Scientist: The target is a ferritin-like diiron domain-containing protein from Franconibacter.

Target sequence: MPTREIFQKLNAQVNREFNASHLYLRLSDWCTEHNLNGAATFLRNQAKNNVTQMMSLFDYMKQEGADPIIGATPVSACDCRSLEELFLRTLEDLKQRSASLSDLTLLAKDCHDDATCRVLESLAASHAENRQFLQALLEEVRAASREGVPLADTDRGFLNLVNYEHHSSV

Starting binder sequence: SEYSEKEVRKILKILKKMNLTKEEWEKLYDKYAYLFLHFMYVILNKSFSKEFRIDVAEVYIFVLKRIGDGKLASKLEKVLKSLK

Here is the predicted structure of the unmutated complex.
Amino acid sequence: MPTREIFQKLNAQVNREFNASHLYLRLSDWCTEHNLNGAATFLRNQAKNNVTQMMSLFDYMKQEGADPIIGATPVSACDCRSLEELFLRTLEDLKQRSASLSDLTLLAKDCHDDATCRVLESLAASHAENRQFLQALLEEVRAASREGVPLADTDRGFLNLVNYEHHSSV
Amino acid sequence: SEYSEKEVRKILKILKKMNLTKEEWEKLYDKYAYLFLHFMYVILNKSFSKEFRIDVAEVYIFVLKRIGDGKLASKLEKVLKSLK
Repeated sequence: MPTREIFQKLNAQVNREFNASHLYLRLSDWCTEHNLNGAATFLRNQAKNNVTQMMSLFDYMKQEGADPIIGATPVSACDCRSLEELFLRTLEDLKQRSASLSDLTLLAKDCHDDATCRVLESLAASHAENRQFLQALLEEVRAASREGVPLADTDRGFLNLVNYEHHSSV
Repeated sequence: SEYSEKEVRKILKILKKMNLTKEEWEKLYDKYAYLFLHFMYVILNKSFSKEFRIDVAEVYIFVLKRIGDGKLASKLEKVLKSLK
């Protein structure tokens, strides 16, 4: 059974995950404004997937008798200068969310809260998978830049990747 | 960009009337991602009336089922049940 302290930190994590969805949509807007429709579509899909991940945590809290509080405080404008910087931002956000999740998991372990540990470890596995995918996309952008490949060609590759995975999403 | 309750209620009426294919719902859902993120905010935020949260949840669940997102639809159905 989660303690009050664990519930408070679960609530903070729910809001971190929800805020990540807002970040992804703002970055998607930047992509659309720069005619990068492949990256824009990917980021909108990431926002949707992240809402589902957030809801897994929200649902667990409700199941255990907590009443989560959602505060949406989206950042205003994206000031990215490049697609590389954009993906670096997604990775930094994910790194921060994973770090807070890891700290919360250690607290749950110290409290012998096995059920909470399992939920948090499942989310951590999703974070690891997302990190690997985002890192691969960042490398595609960096490789294209090194080889002088036009950004539009790299972006079309993202559309193919998004369409390929459309049916088999988690 | 923030949506008022009156604006959202108008949008809910429009969405309920739409007869779209799955592919057309997917495109609409993708195009208006901010709207649907706002729907999540309304559904999950207790500062809104229960009636409003219920109305938004019912429409959002309908849309999610049309696009085949059963995972999120199922989670929102649990929230809807607790609101009623």

Colleague: Every structure and binding effect discussed here is a computed prediction rather than a measurement.

Scientist: The starting binder is our baseline. Its Leu37, on helix 3, rests against target Phe18, Ser21, His22 and Leu25. What does Leu37Tyr do?

Colleague: Predicted binding is reduced. Tyrosine keeps those neighbors and reaches target Val51, but binder Asp30 loses its salt bridge to target Arg44. The ring or its hydroxyl may shift how the binder sits.

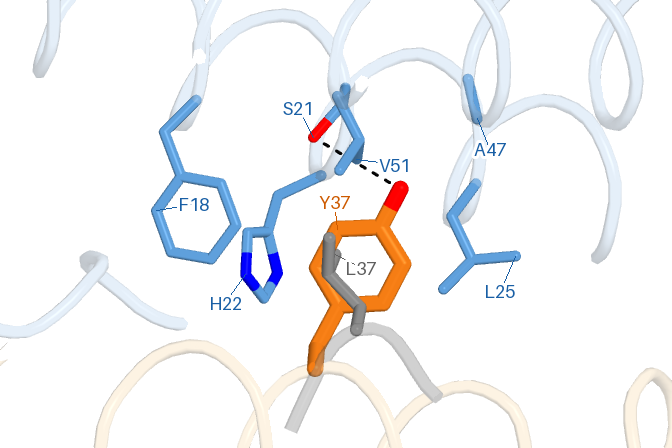
Binder Leu37Tyr, with the old side chain gray, the new one orange, and target residues including Phe18, Leu25 and Val51 blue. Each close-up shows one of several predicted models, with close polar atoms joined by dashes; the description keeps to bonds found in a majority of the models.

Scientist: And Leu37Asn, among those same neighbors?

Colleague: It is predicted to be tolerated, with no gain, so leucine stays. Asparagine touches target His22 and hydrogen-bonds to Ser21, which may compensate for the lost nonpolar contact.

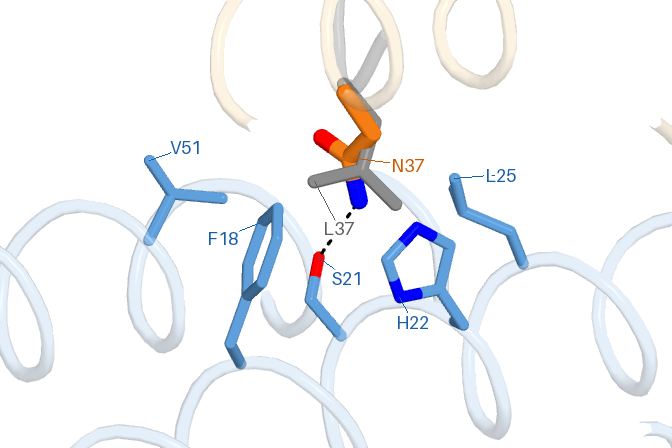
Binder Leu37Asn beside target Phe18, Ser21, His22 and Leu25.

Scientist: Binder Leu44, also on helix 3, nestles among target Met54, Met55, Phe58 and Ile70. How does Leu44Lys fare?

Colleague: That design is a far poorer predicted binder. It cannot be placed reliably on the target, so its contacts are unknown. Burying a charge in such a hydrophobic patch is probably very costly.

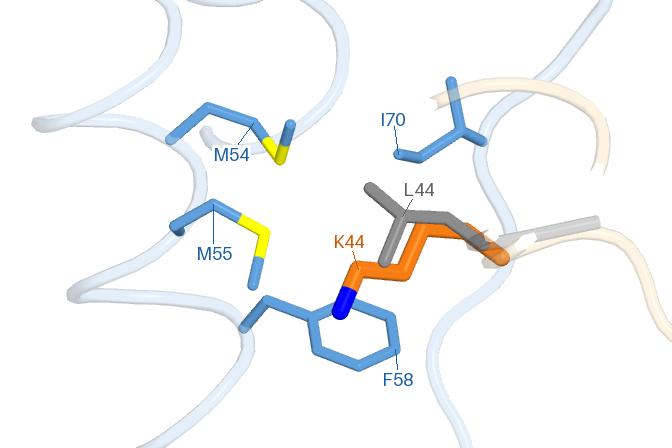
Binder Leu44Lys with target Met54, Met55, Phe58 and Ile70.

Scientist: What about Tyr41Ile/Leu72Thr? Binder Tyr41, on helix 3, touches target Phe18, Ile70 and Ala72, while Leu72, on binder helix 5, meets target Val51 and Met55.

Colleague: The pair underperforms in silico. Ile41 keeps only target Phe18, Thr72 just grazes target Thr52, and binder Asp30 loses its salt bridge. Smaller side chains probably cover the hydrophobic surface less well, though neither replacement can be blamed alone.

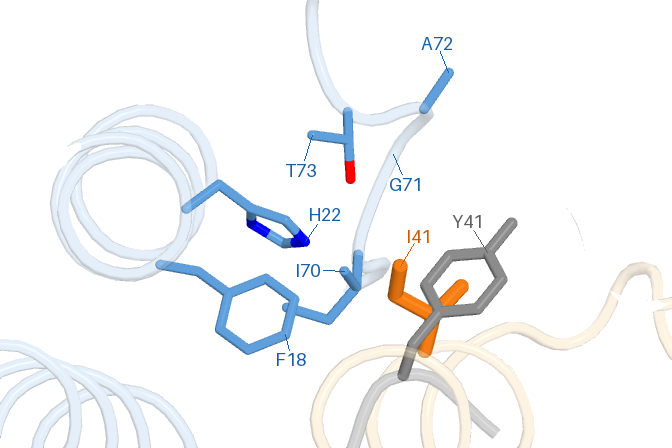
Binder Tyr41Ile near target Phe18, Ile70 and Ala72.

Scientist: And Tyr41Glu/Leu72Ala, replacing the same two residues?

Colleague: It is computed to be strongly unfavorable. Glu41 also keeps only target Phe18, Ala72 scarcely reaches target Met55, and the same salt bridge goes. A charge beside a nonpolar ring, a still shorter side chain at 72, or both could explain the larger drop.

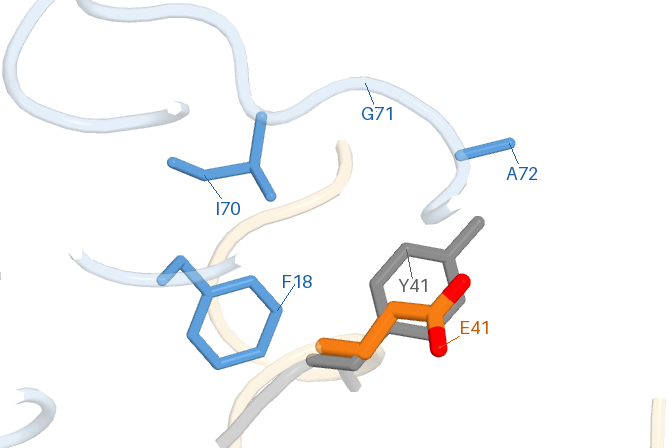
Binder Tyr41Glu near target Phe18, Ile70, Gly71 and Ala72.

Scientist: Leu37Gly removes the binder side chain lying against target Phe18, Ser21, His22 and Leu25. What follows?

Colleague: The replacement is predicted to be damaging. Glycine only brushes target Phe18 and His22, and binder Ala33 loses target Leu25. It likely leaves a gap, and its flexibility may weaken the helix.

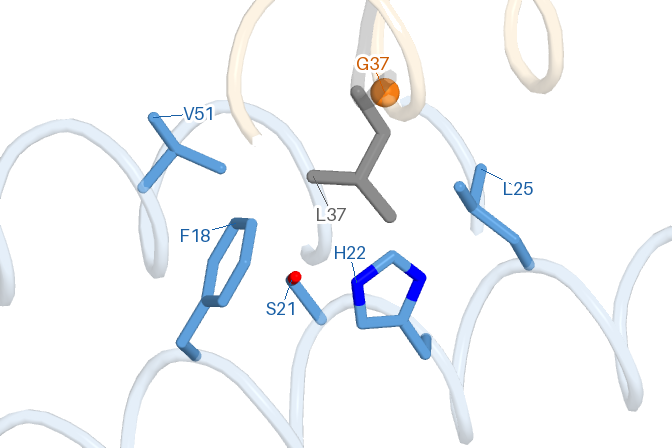
Binder Leu37Gly with target Phe18, Ser21, His22 and Leu25.

Scientist: How about Leu37Glu in that spot?

Colleague: Predicted binding is reduced. Glutamate touches target Leu25 and hydrogen-bonds to Ser21, but no longer meets Phe18 or His22, and binder Asp30 loses its bridge to target Arg44. Since neutral asparagine also bonds to Ser21 and is tolerated, partly burying a charge is a plausible cost.

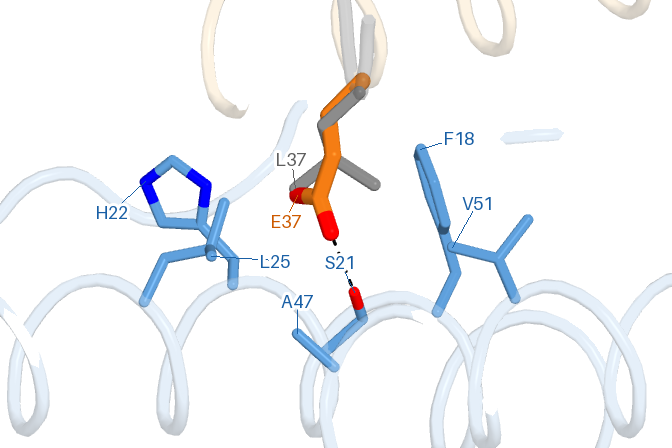
Binder Leu37Glu with target Phe18, Ser21, His22 and Leu25.

Scientist: Tyr29Phe/Leu37Phe changes that leucine along with Tyr29, on binder helix 2, which leans against target Lys48. How does it compare?

Colleague: It outperforms the baseline in silico and takes its place. Phe29 still meets target Lys48, which gains a salt bridge from binder Asp69. Phe37 keeps leucine's neighbors and adds target Val51, though some nonpolar contacts elsewhere are lost. Tyrosine at 37 reaches the same residues yet underperforms, so the site may prefer a ring without a hydroxyl. Still, no design separates these two replacements.

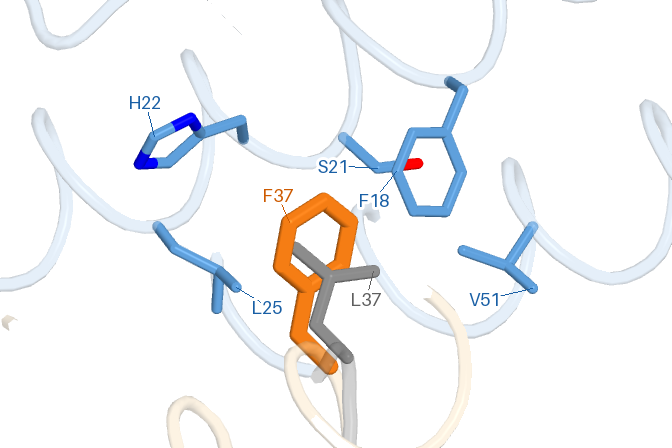
Binder Leu37Phe among target Phe18, Ser21, His22, Leu25 and Val51.

Scientist: In this baseline, Ala33 on binder helix 3 touches target Arg44. What does Ala33Val give?

Colleague: A poorer predicted binder. Valine contacts target Leu25 instead, binder Asp30 loses its backbone hydrogen bond to target Arg44, and binder Phe37 loses target Phe18. The branched side chain may crowd the interface and displace its neighbors.

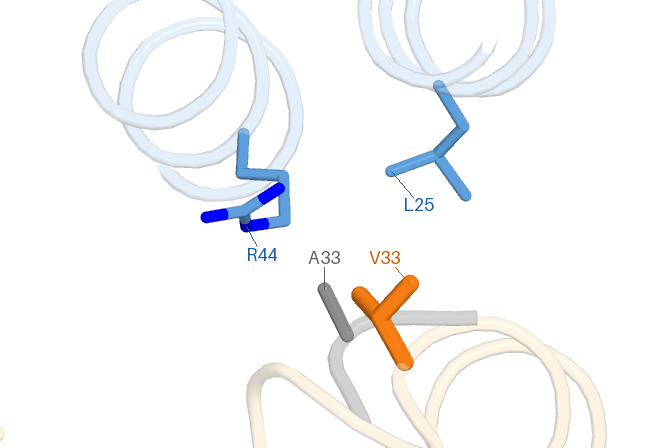
Binder Ala33Val with target Leu25 and Arg44.

Scientist: Binder Lys46, in a loop, forms a salt bridge with target Asp67, and Lys71, on binder helix 5, touches target Thr52. What about Lys46Arg/Lys71Arg?

Colleague: Predicted binding is essentially unchanged, so both lysines stay. The arginines preserve those interactions, and Arg46 also touches target Ile69. Either positive side chain seems able to do the job.

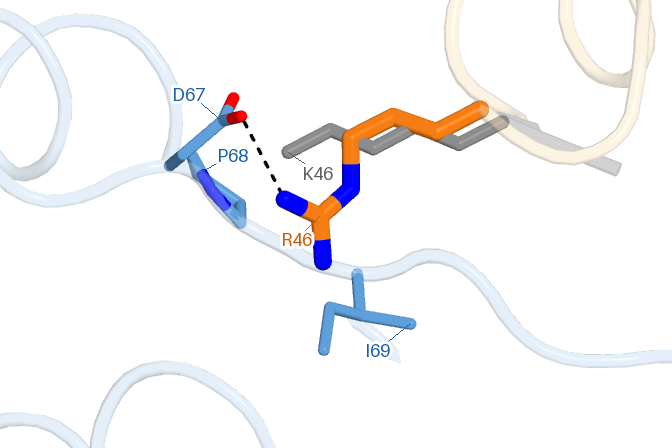
Binder Lys46Arg beside target Asp67, Pro68 and Ile69.

Scientist: Ser82, on binder helix 5, makes only glancing contact with target Lys62. And with Ser82Asp?

Colleague: That is computed to be neutral and is not carried forward. Aspartate does form a salt bridge with Lys62, but such pairs often add little when water competes for both charges.

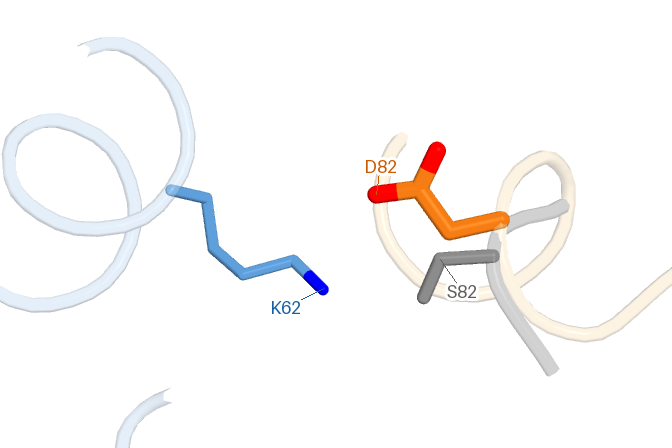
Binder Ser82Asp beside target Lys62.

Scientist: Ile14, on binder helix 1, has no consistent contact with the target. What does Ile14Glu do?

Colleague: It is predicted to be tolerated, and the baseline stands. Glutamate makes no lasting contact either, as expected for a position outside the interface.

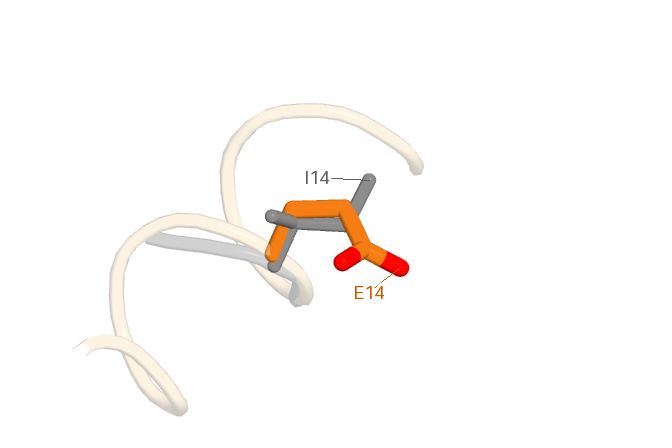
Binder Ile14Glu, with no target residue near enough to draw.

Scientist: Lys75, on binder helix 5, touches target Met55, hydrogen-bonds to Ser56 and forms a salt bridge with Asp59. How does Lys75Tyr fare?

Colleague: It is predicted to be advantageous, and this design becomes the baseline. Tyrosine gives up those polar bonds but lies across target Thr52, Met55, Ser56 and Asp59, while binder Asn45 regains a hydrogen bond to the backbone of target Ile70. The ring's broad contact probably outweighs what the flexible lysine offers.

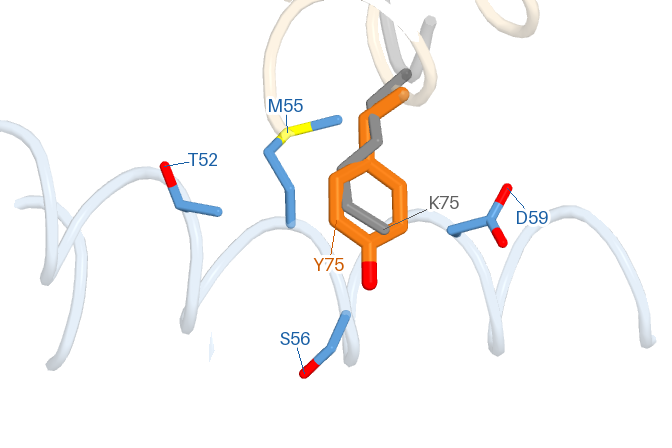
Binder Lys75Tyr with target Thr52, Met55, Ser56 and Asp59.

Scientist: Tyr34, on binder helix 3, contacts target Leu25 and Asp29 and hydrogen-bonds to the backbone of Arg26. What about Tyr34His?

Colleague: Predicted binding is about the same, so tyrosine stays. Histidine still touches target Leu25 and Asp29, and hydrogen-bonds to Asp29 instead, perhaps an even trade. Binder Asn45 loses its bond to target Ile70 without evident cost.

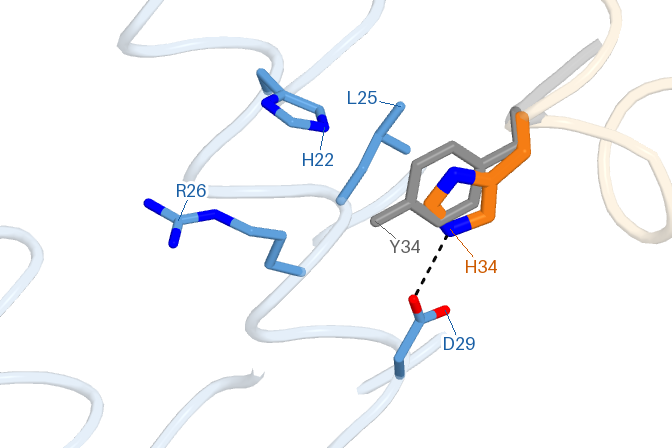
Binder Tyr34His near target His22, Leu25, Arg26 and Asp29.

Scientist: And Tyr34Gln, replacing that same tyrosine?

Colleague: It roughly matches the baseline in silico and is not kept. Glutamine touches target Leu25 and hydrogen-bonds to Asp29, and the binder's Asn45 bond again disappears. A ring seems dispensable here if the side chain offers both contact and a hydrogen bond.

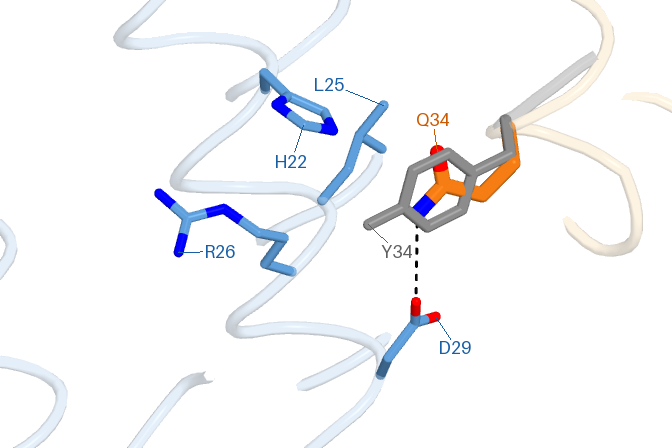
Binder Tyr34Gln near target His22, Leu25, Arg26 and Asp29.

Scientist: Which design comes out best overall?

Colleague: Tyr29Phe/Leu37Phe/Lys75Tyr, a far better predicted binder than the start, with a confidently modelled interface.

Its sequence is: SEYSEKEVRKILKILKKMNLTKEEWEKLFDKYAYLFFHFMYVILNKSFSKEFRIDVAEVYIFVLKRIGDGKLASYLEKVLKSLK

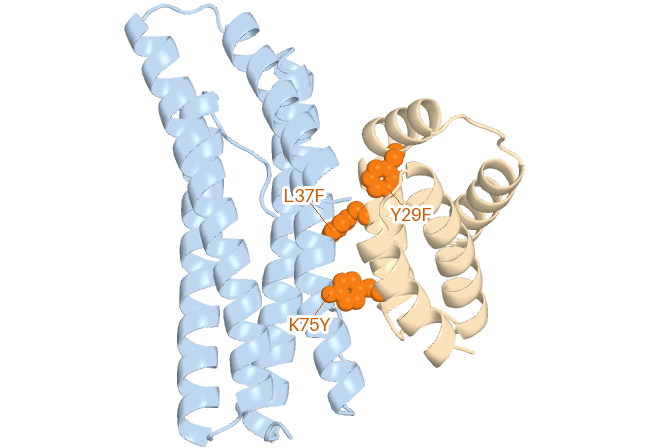
The whole final complex, with the target pale blue, the binder pale orange, and the side chains changed by Tyr29Phe/Leu37Phe/Lys75Tyr as orange spheres.

Scientist: So what does this target want from a binder?

Colleague: The predictions favor a hydrophobic face on binder helix 3, where Phe37, Met40, Tyr41 and Leu44 cover target Phe18, Leu25, Val51, Met55, Phe58 and Ile70. Binder Leu72 and Tyr75 extend that surface, with tyrosine at 75 preferred over a salt-bridging lysine. Phenylalanines at binder 29 and 37 are favored as a pair.

Around this core, binder Asp30, Lys46, Asp69 and Lys78 pair with target Arg44, Asp67, Lys48 and Asp59, respectively, though an extra bridge from binder 82 brings no predicted gain. Binder position 34 accepts tyrosine, histidine or glutamine, all able to donate a hydrogen bond.

In the binder, the predictions disfavor lysine at 44, valine in place of the small Ala33, and shrinking 41 and 72 together, especially to glutamate and alanine. At 37, asparagine is tolerated, but glutamate, glycine and tyrosine all reduce predicted binding.